Side-chain replacements in a minibinder against a DeoR/GlpR regulator

The target was a DeoR/GlpR family DNA-binding transcription regulator from Aeromonas, possibly a single domain of the full protein. The site joined helices and loops near its N-terminus with strands and the C-terminal stretch, offering nonpolar patches bordered by charged residues. Nothing was tested at the bench: all structures and changes in binding came from computation.

Target sequence: MALINPGDIIMLDASSTCWYLAEALPDISMTVITNSFRNVLSLAVKKNIKTIAIGGEYSEKYAAFVGTIASGNISQYRVDTLFFSCAAYSKGSGVWENNEINASTKKVMLASARQKVLLADTRKENRSGIVRICQFNDVDVILTEKDENNIRQLSRYKK

Starting binder, a helical design of 88 residues: MSESMSLEELLEELKSHNRIKNLMIKVGNQILKSMKERAGSGDDDEYEEAVDRFERRFQRIKKRPDQEEEEMEERVEREKRRRRRRRR

The two are predicted to dock like this:
């Protein structure tokens, strides 16, 4: 089961992890929607990728466009796959952020996506934060730097 | 950003960077695998060429430290030298 197919509509959050993904994406036919200025710059040089920048109030702290306008624009889209990160996650308690601004934006992104791919290193495992953005079982694929987590999540992804 | 990070803090920052890089290597491997499987089932020379370009670029990324990693390693070495001088 592929994470990215030609013609897909993908959304990337503004995390450093998703910025590395934006840098690494193959230059094949796809649409990428993001509220990150860095992601837009990385994607705009790729000839076969249509980049949609979500505007709003720029936050230097989060290197991203945020606020009611940004969230409203995000909600207008239905995407095939969201790639996102988190501040913490736990199988028993859910997926978490540490502030309401990031949580609010990410909840709208999650609602816009058919498939939800969490990119999170294992230091975030078995922790929680201030705001739950979704249940752990709402995540379709989790990718970490450890092989055992990849194997478990990849079997779910093969559809 | 604090200018007086300890050696332990610098090492932890480098370790965190490497975890993200390793995660992205796994993501890239999955993307490459699925692109190769799709290319093998089709007659699309342009797509096969895109697969080859992605593979070559991705292999380079896997093998080389990036500029941020090099800067972090330089800061670690500078702090190690400071600790040795302070012992004297």
């Amino acid at each position: 089961m592929a994470l990215i197919n030609p013609g897909d509509i993908i959304m990337l959050d503004a995390s450093s992890t998703c910025w590395y993904l934006a840098e690494a994406l193959p230059d094949i036919s796809m649409t990428v929607i993001t509220n990150s200025f860095r992601n837009v710059l990385s994607l705009a040089v790729k000839k076969n990728i249509k980049t949609i920048a979500i505007g709003g109030e720029y936050s230097e702290k989060y290197a991203a466009f945020v606020g009611t306008i940004a969230s409203g624009n995000i909600s207008q889209y239905r995407v095939d796959t969201l790639f996102f990160s988190c501040a913490a996650y736990s199988k028993g308690s859910g997926v978490w952020e540490n502030n309401e601004i990031n949580a609010s934006t990410k909840k709208v992104m999650l609602a816009s996506a058919r498939q939800k791919v969490l990119l999170a290193d294992t230091r975030k495992e078995n922790r929680s934060g201030i705001v739950r953005i979704c249940q752990f079982n709402d995540v379709d694929v989790i990718l970490t730097e450890k092989d055992e987590n990849n194997i478990r999540q990849l079997s779910r992804y093969k559809k | 950003m604090s200018e007086s990070m300890s050696l332990e803090e610098l090492l932890e920052e480098l370790k965190s960077h490497n975890r993200i890089k390793n995660l992205m290597i796994k993501v890239g491997n999955q993307i490459l695998k699925s692109m190769k499987e799709r290319a093998g089932s089709g007659d699309d020379d342009e797509y096969e060429e895109a697969v080859d370009r992605f593979e070559r670029r991705f292999q380079r990324i896997k093998k080389r430290p990036d500029q941020e990693e090099e800067e972090m390693e330089e800061r670690v070495e500078r702090e190690k030298r400071r600790r040795r001088r302070r012992r004297r």

At the start, the binder's first helix ran along the site, resting L23 against target L119, A120, L143 and T144, while its second helix reached the loop around target P26. A script chose the replacements, and each variant was compared with the incumbent, the best design so far.

R19Y+V27A gave a large predicted loss. Binder R19 had formed a salt bridge with target E145, and V27 had grazed a nonpolar patch including target L21 and L119. The variant could not be placed reliably on the target, so neither replacement could be blamed individually.

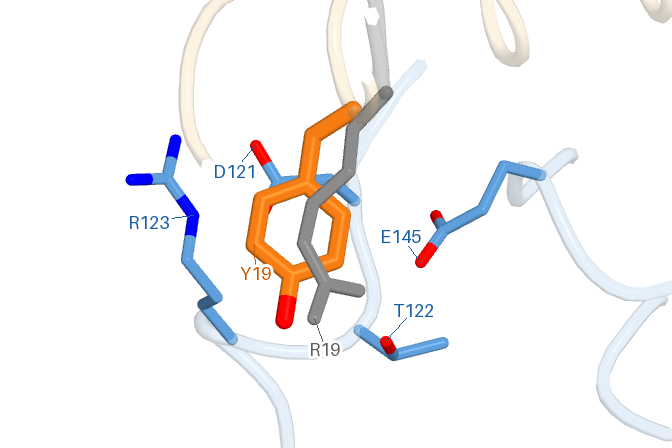
R19Y beside target D121, R123 and E145, with the old side chain gray, the new one orange and target residues blue. These views use one predicted model apiece and draw its polar contacts as dashes; only those that persist from model to model count as bonds in the text.

With E12K+R19Q, predicted binding was much weaker, and no dependable complex emerged. Binder E12 had paired with target R123, so lysine may have turned attraction into repulsion. Glutamine at binder position 19 also lacked the charge to pair with target E145.

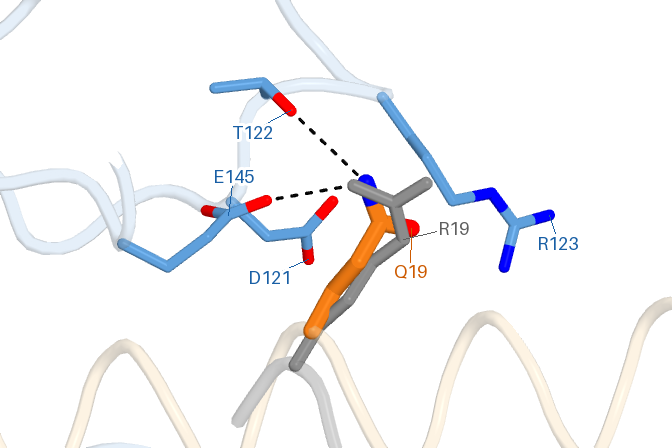
R19Q with target D121, R123 and E145.

Predicted affinity was far lower for V27E+D66W, whose position on the target was uncertain. Binder V27 had lightly touched target L3, L21, L119 and L143, probably poor company for a carboxylate. D66, in a binder loop, had only brushed target Y20, and the effect of tryptophan there could not be separated.

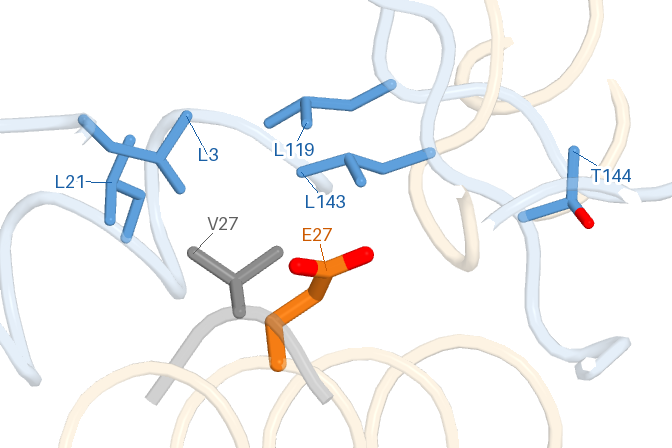
V27E, overlaid on the incumbent's pose, near target L3, L21, L119 and L143.

L23A+K26V sharply reduced predicted binding. Alanine removed most of the binder leucine that lay against target L119 and L143. Binder K26 had hydrogen-bonded to the backbone of target E145 and K146 and paired with D147, which valine's side chain cannot do. Either could explain why the model found no convincing arrangement.

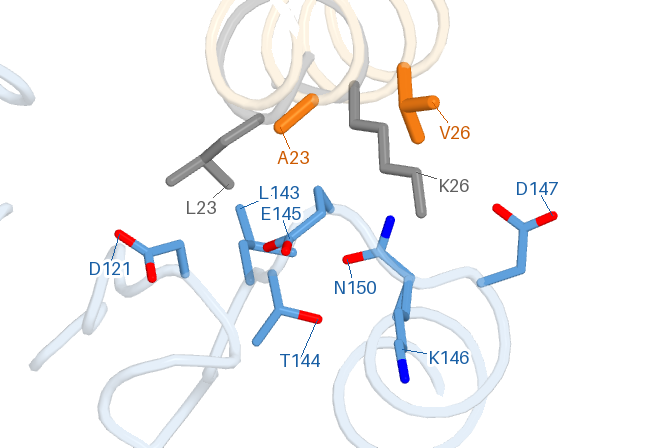
L23A+K26V, overlaid on the incumbent's pose, with target L143, E145, K146 and D147.

L23Q+R57E produced a large predicted loss. Glutamine put a polar group at the binder's largely nonpolar contact with target L119 and L143. In the second helix, binder R57 had hydrogen-bonded to the backbone of target E23, A24 and L25, and glutamate cannot donate such bonds. Easing the possible repulsion with target K46 apparently did not compensate, though no trustworthy complex was available to check.

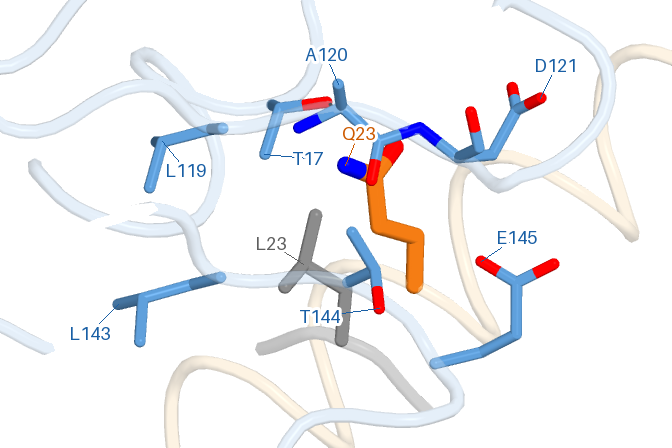
L23Q among target L119, A120, L143 and T144.

For R19Y+R57K, predicted affinity was lower. Tyrosine gave up the binder's salt bridge to target E145, and lysine kept the charge of binder R57 but offered fewer hydrogen-bond donors to the target backbone. The binding mode was unresolved, leaving the cause open.

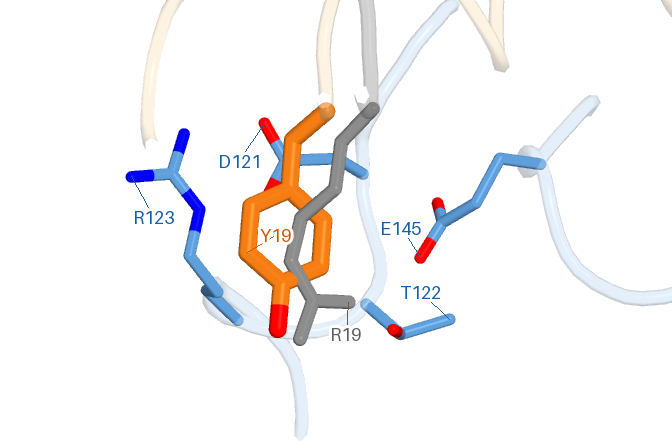
R19Y next to target D121, R123 and E145.

L7Y+N18M brought a large predicted gain and became the incumbent. Neither original binder residue had made steady contact. M18 now lay against target R152 and L154, while Y7 just reached target Y157. Binder L11 and L14 also settled against Y157, and K15 against L154. The pair seemed to recruit the target's C-terminal stretch as extra nonpolar interface, though their separate contributions were unknown.

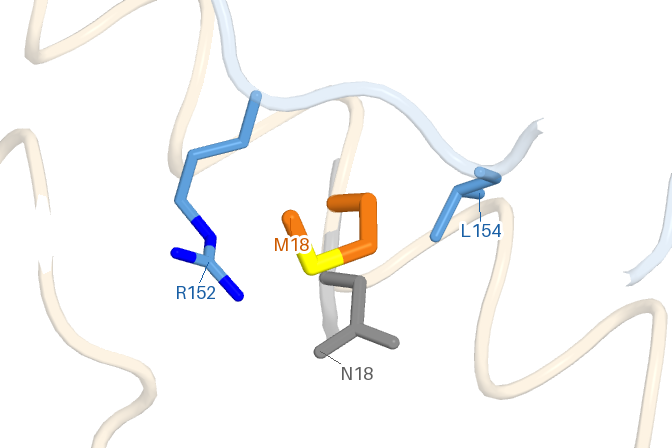
N18M with target R152 and L154.

Predicted binding was improved by I20N+V27A, and both replacements were carried forward. Binder I20 had simply leaned on target Y20. Asparagine kept that contact, touched target S16 and hydrogen-bonded to T17, plausibly a better match for these hydroxyl-bearing residues. Binder A27 grazed the same patch as valine had. Nearby, binder M24 gained contact with target A24, while R19 and N22 lost their packing against target E145. V27A, earlier part of a loss, was thus acceptable in this setting.

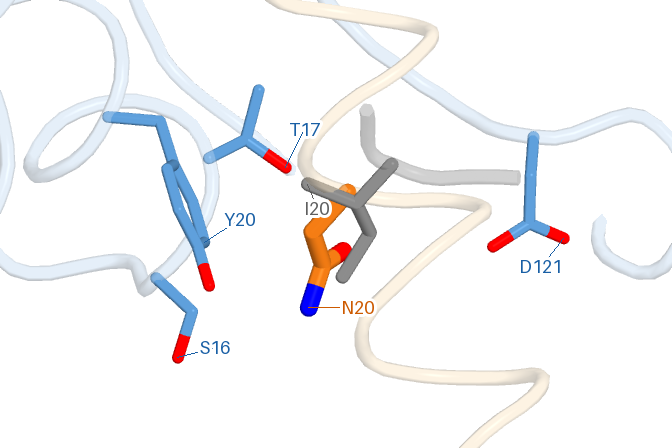
I20N with target S16, T17 and Y20.

M24I+R38Y made predicted binding much weaker, with no reliable placement. Binder M24 had stretched across target Y20, L21 and A24, where a shorter, β-branched isoleucine might fit poorly. Binder R38 had rested on target P6, and the contacts did not reveal whether tyrosine there added to the damage.

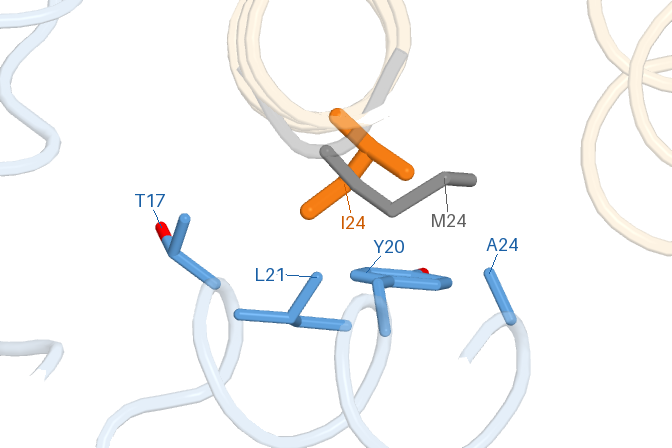
M24I near target Y20, L21 and A24.

Predicted affinity fell steeply with L23F+Y47W. Both larger side chains touched more of the target: binder F23 added target L119 and L143, and W47, in the second helix, added I4 and N5 to its contact with P6. But the binder shifted, and its L11, L14 and K15 came away from target Y157 and L154. Extra local packing appeared to cost more valuable contacts farther along the helix.

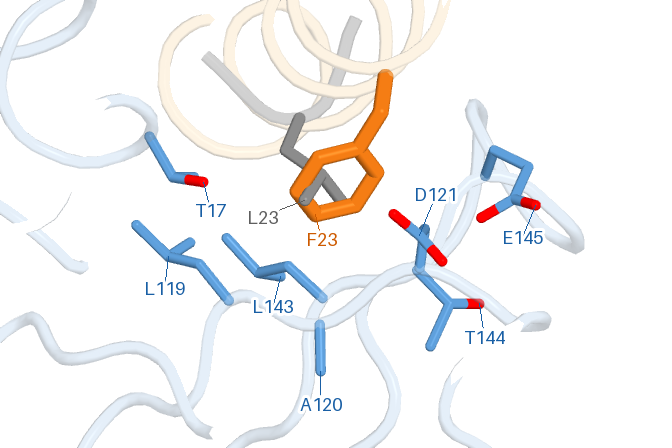
L23F among target T17, L119, D121 and L143.

S34E+K63H left predicted binding essentially unchanged, and the incumbent stayed. Binder E34 kept serine's contact with target A2 and added a hydrogen bond to the backbone of L3. However, H63 lost the backbone hydrogen bond that binder K63 had made with target R152, and binder K26 lost its bond to target K146. These changes may have cancelled.

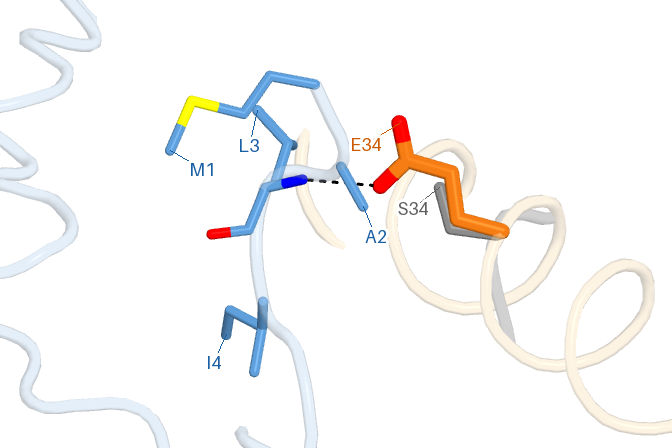
S34E beside target A2 and L3.

Predicted affinity was about the same for K21Q+N29D, which was not kept. Binder Q21 removed a positive charge near target R152 and lay against target Y20. At binder position 29, a hydrogen bond to target E148 gave way to one with N150. Other bonds came and went, suggesting a rearrangement of polar contacts with little net benefit.

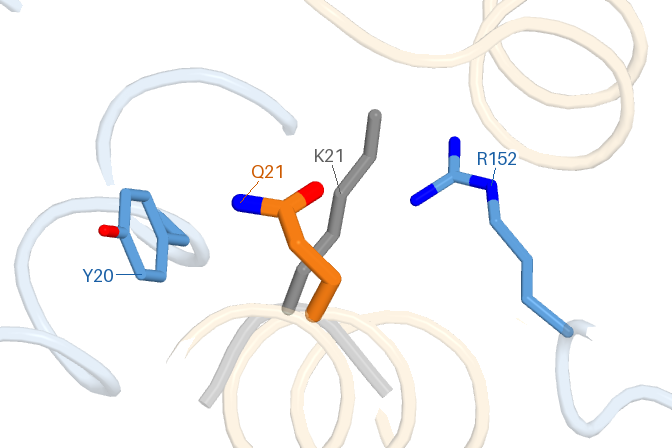
K21Q with target Y20 and R152.

R19Y+N22A made predicted binding stronger and became the incumbent. In the previous incumbent, binder R19 sat near the like charge of target R123, with no salt bridge to E145. Tyrosine removed that charge, kept the contacts with target D121 and R123, and extended to E145, I151 and L154. Binder A22 gave up asparagine's bond to the backbone of target R152 but nestled against E145, E148 and I151. R19Y had twice been part of a loss, so its success here probably depended on the smaller neighbor, the intervening replacements, or the absence of a harmful partner.

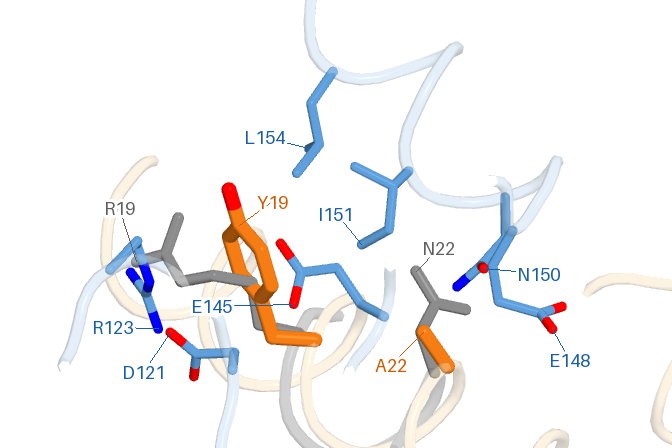
R19Y+N22A with target R123, E145, E148, I151 and L154.

A large predicted loss followed L11F+N29K, and the model could not settle on a complex. Binder L11 had lain against target Y157, a contact that a bulkier ring might disturb. Binder N29 had only skimmed target E148, and the contacts suggested no clear reason for lysine to hurt there.

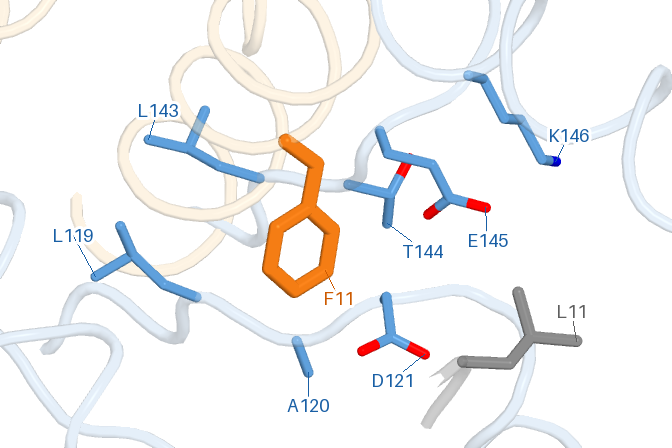
L11F, overlaid on the incumbent's pose, with target L119, D121, L143 and E145.

With M18P+V76M, predicted binding was greatly reduced. Binder M18 had contacted target N150 and L154, with a backbone hydrogen bond to N150, and V76 in the third helix had touched target Y157. Neither new residue held steady contact. The binder shifted, losing the salt bridge from its E12 to target R123 and the packing of its L11 and L14. Proline lacks a backbone NH and may have distorted the first helix, although V76M could also have contributed.

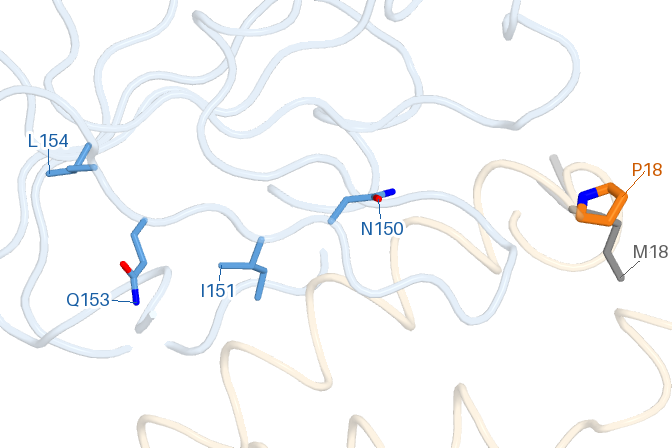
M18P near target N150, I151 and L154.

The best design carried L7Y+N18M+R19Y+I20N+N22A+V27A. Its predicted binding was much stronger than that of the starting binder, and its interface was modelled with confidence.

Final sequence: MSESMSYEELLEELKSHMYNKALMIKAGNQILKSMKERAGSGDDDEYEEAVDRFERRFQRIKKRPDQEEEEMEERVEREKRRRRRRRR

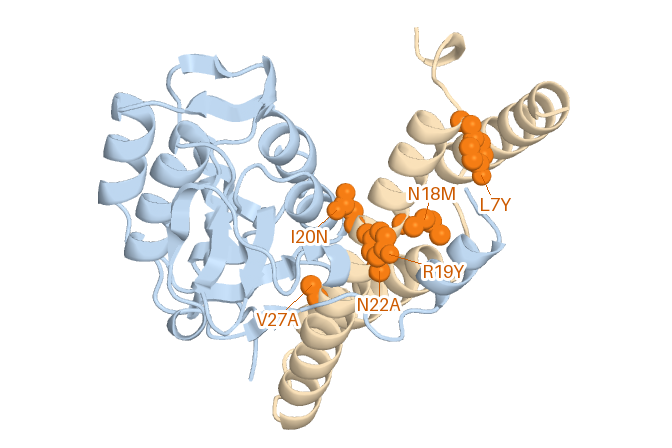
The final complex, with the target pale blue, the binder pale orange and side chains that differ from the start as orange spheres.

Overall, the predictions favored a long first helix that engaged both the target's central patch and its C-terminal stretch, with the caveat that every replacement was tested in a pair. They favored nonpolar binder residues at 11, 14 and 18 against target L154 and Y157, and tyrosine at 7 reaching the backbone of target K158. In the middle, they favored tyrosine at binder 19 together with alanine at 22, asparagine at 20 to bond with target S16 and T17, leucine at 23, methionine at 24 and a small uncharged residue at 27. Binder I31, M35, Y47 and F54 covered the target's loops around I4, P6, P26 and I28.

The favored design also retained an acid at binder 12 facing target R123, and the hydrogen-bond donors K26 and R57 facing target backbone. The predictions argued against proline within the first helix, charge at binder 27, shrinking, enlarging or adding polarity to L23, and added bulk that pulled the binder away from target L154 and Y157.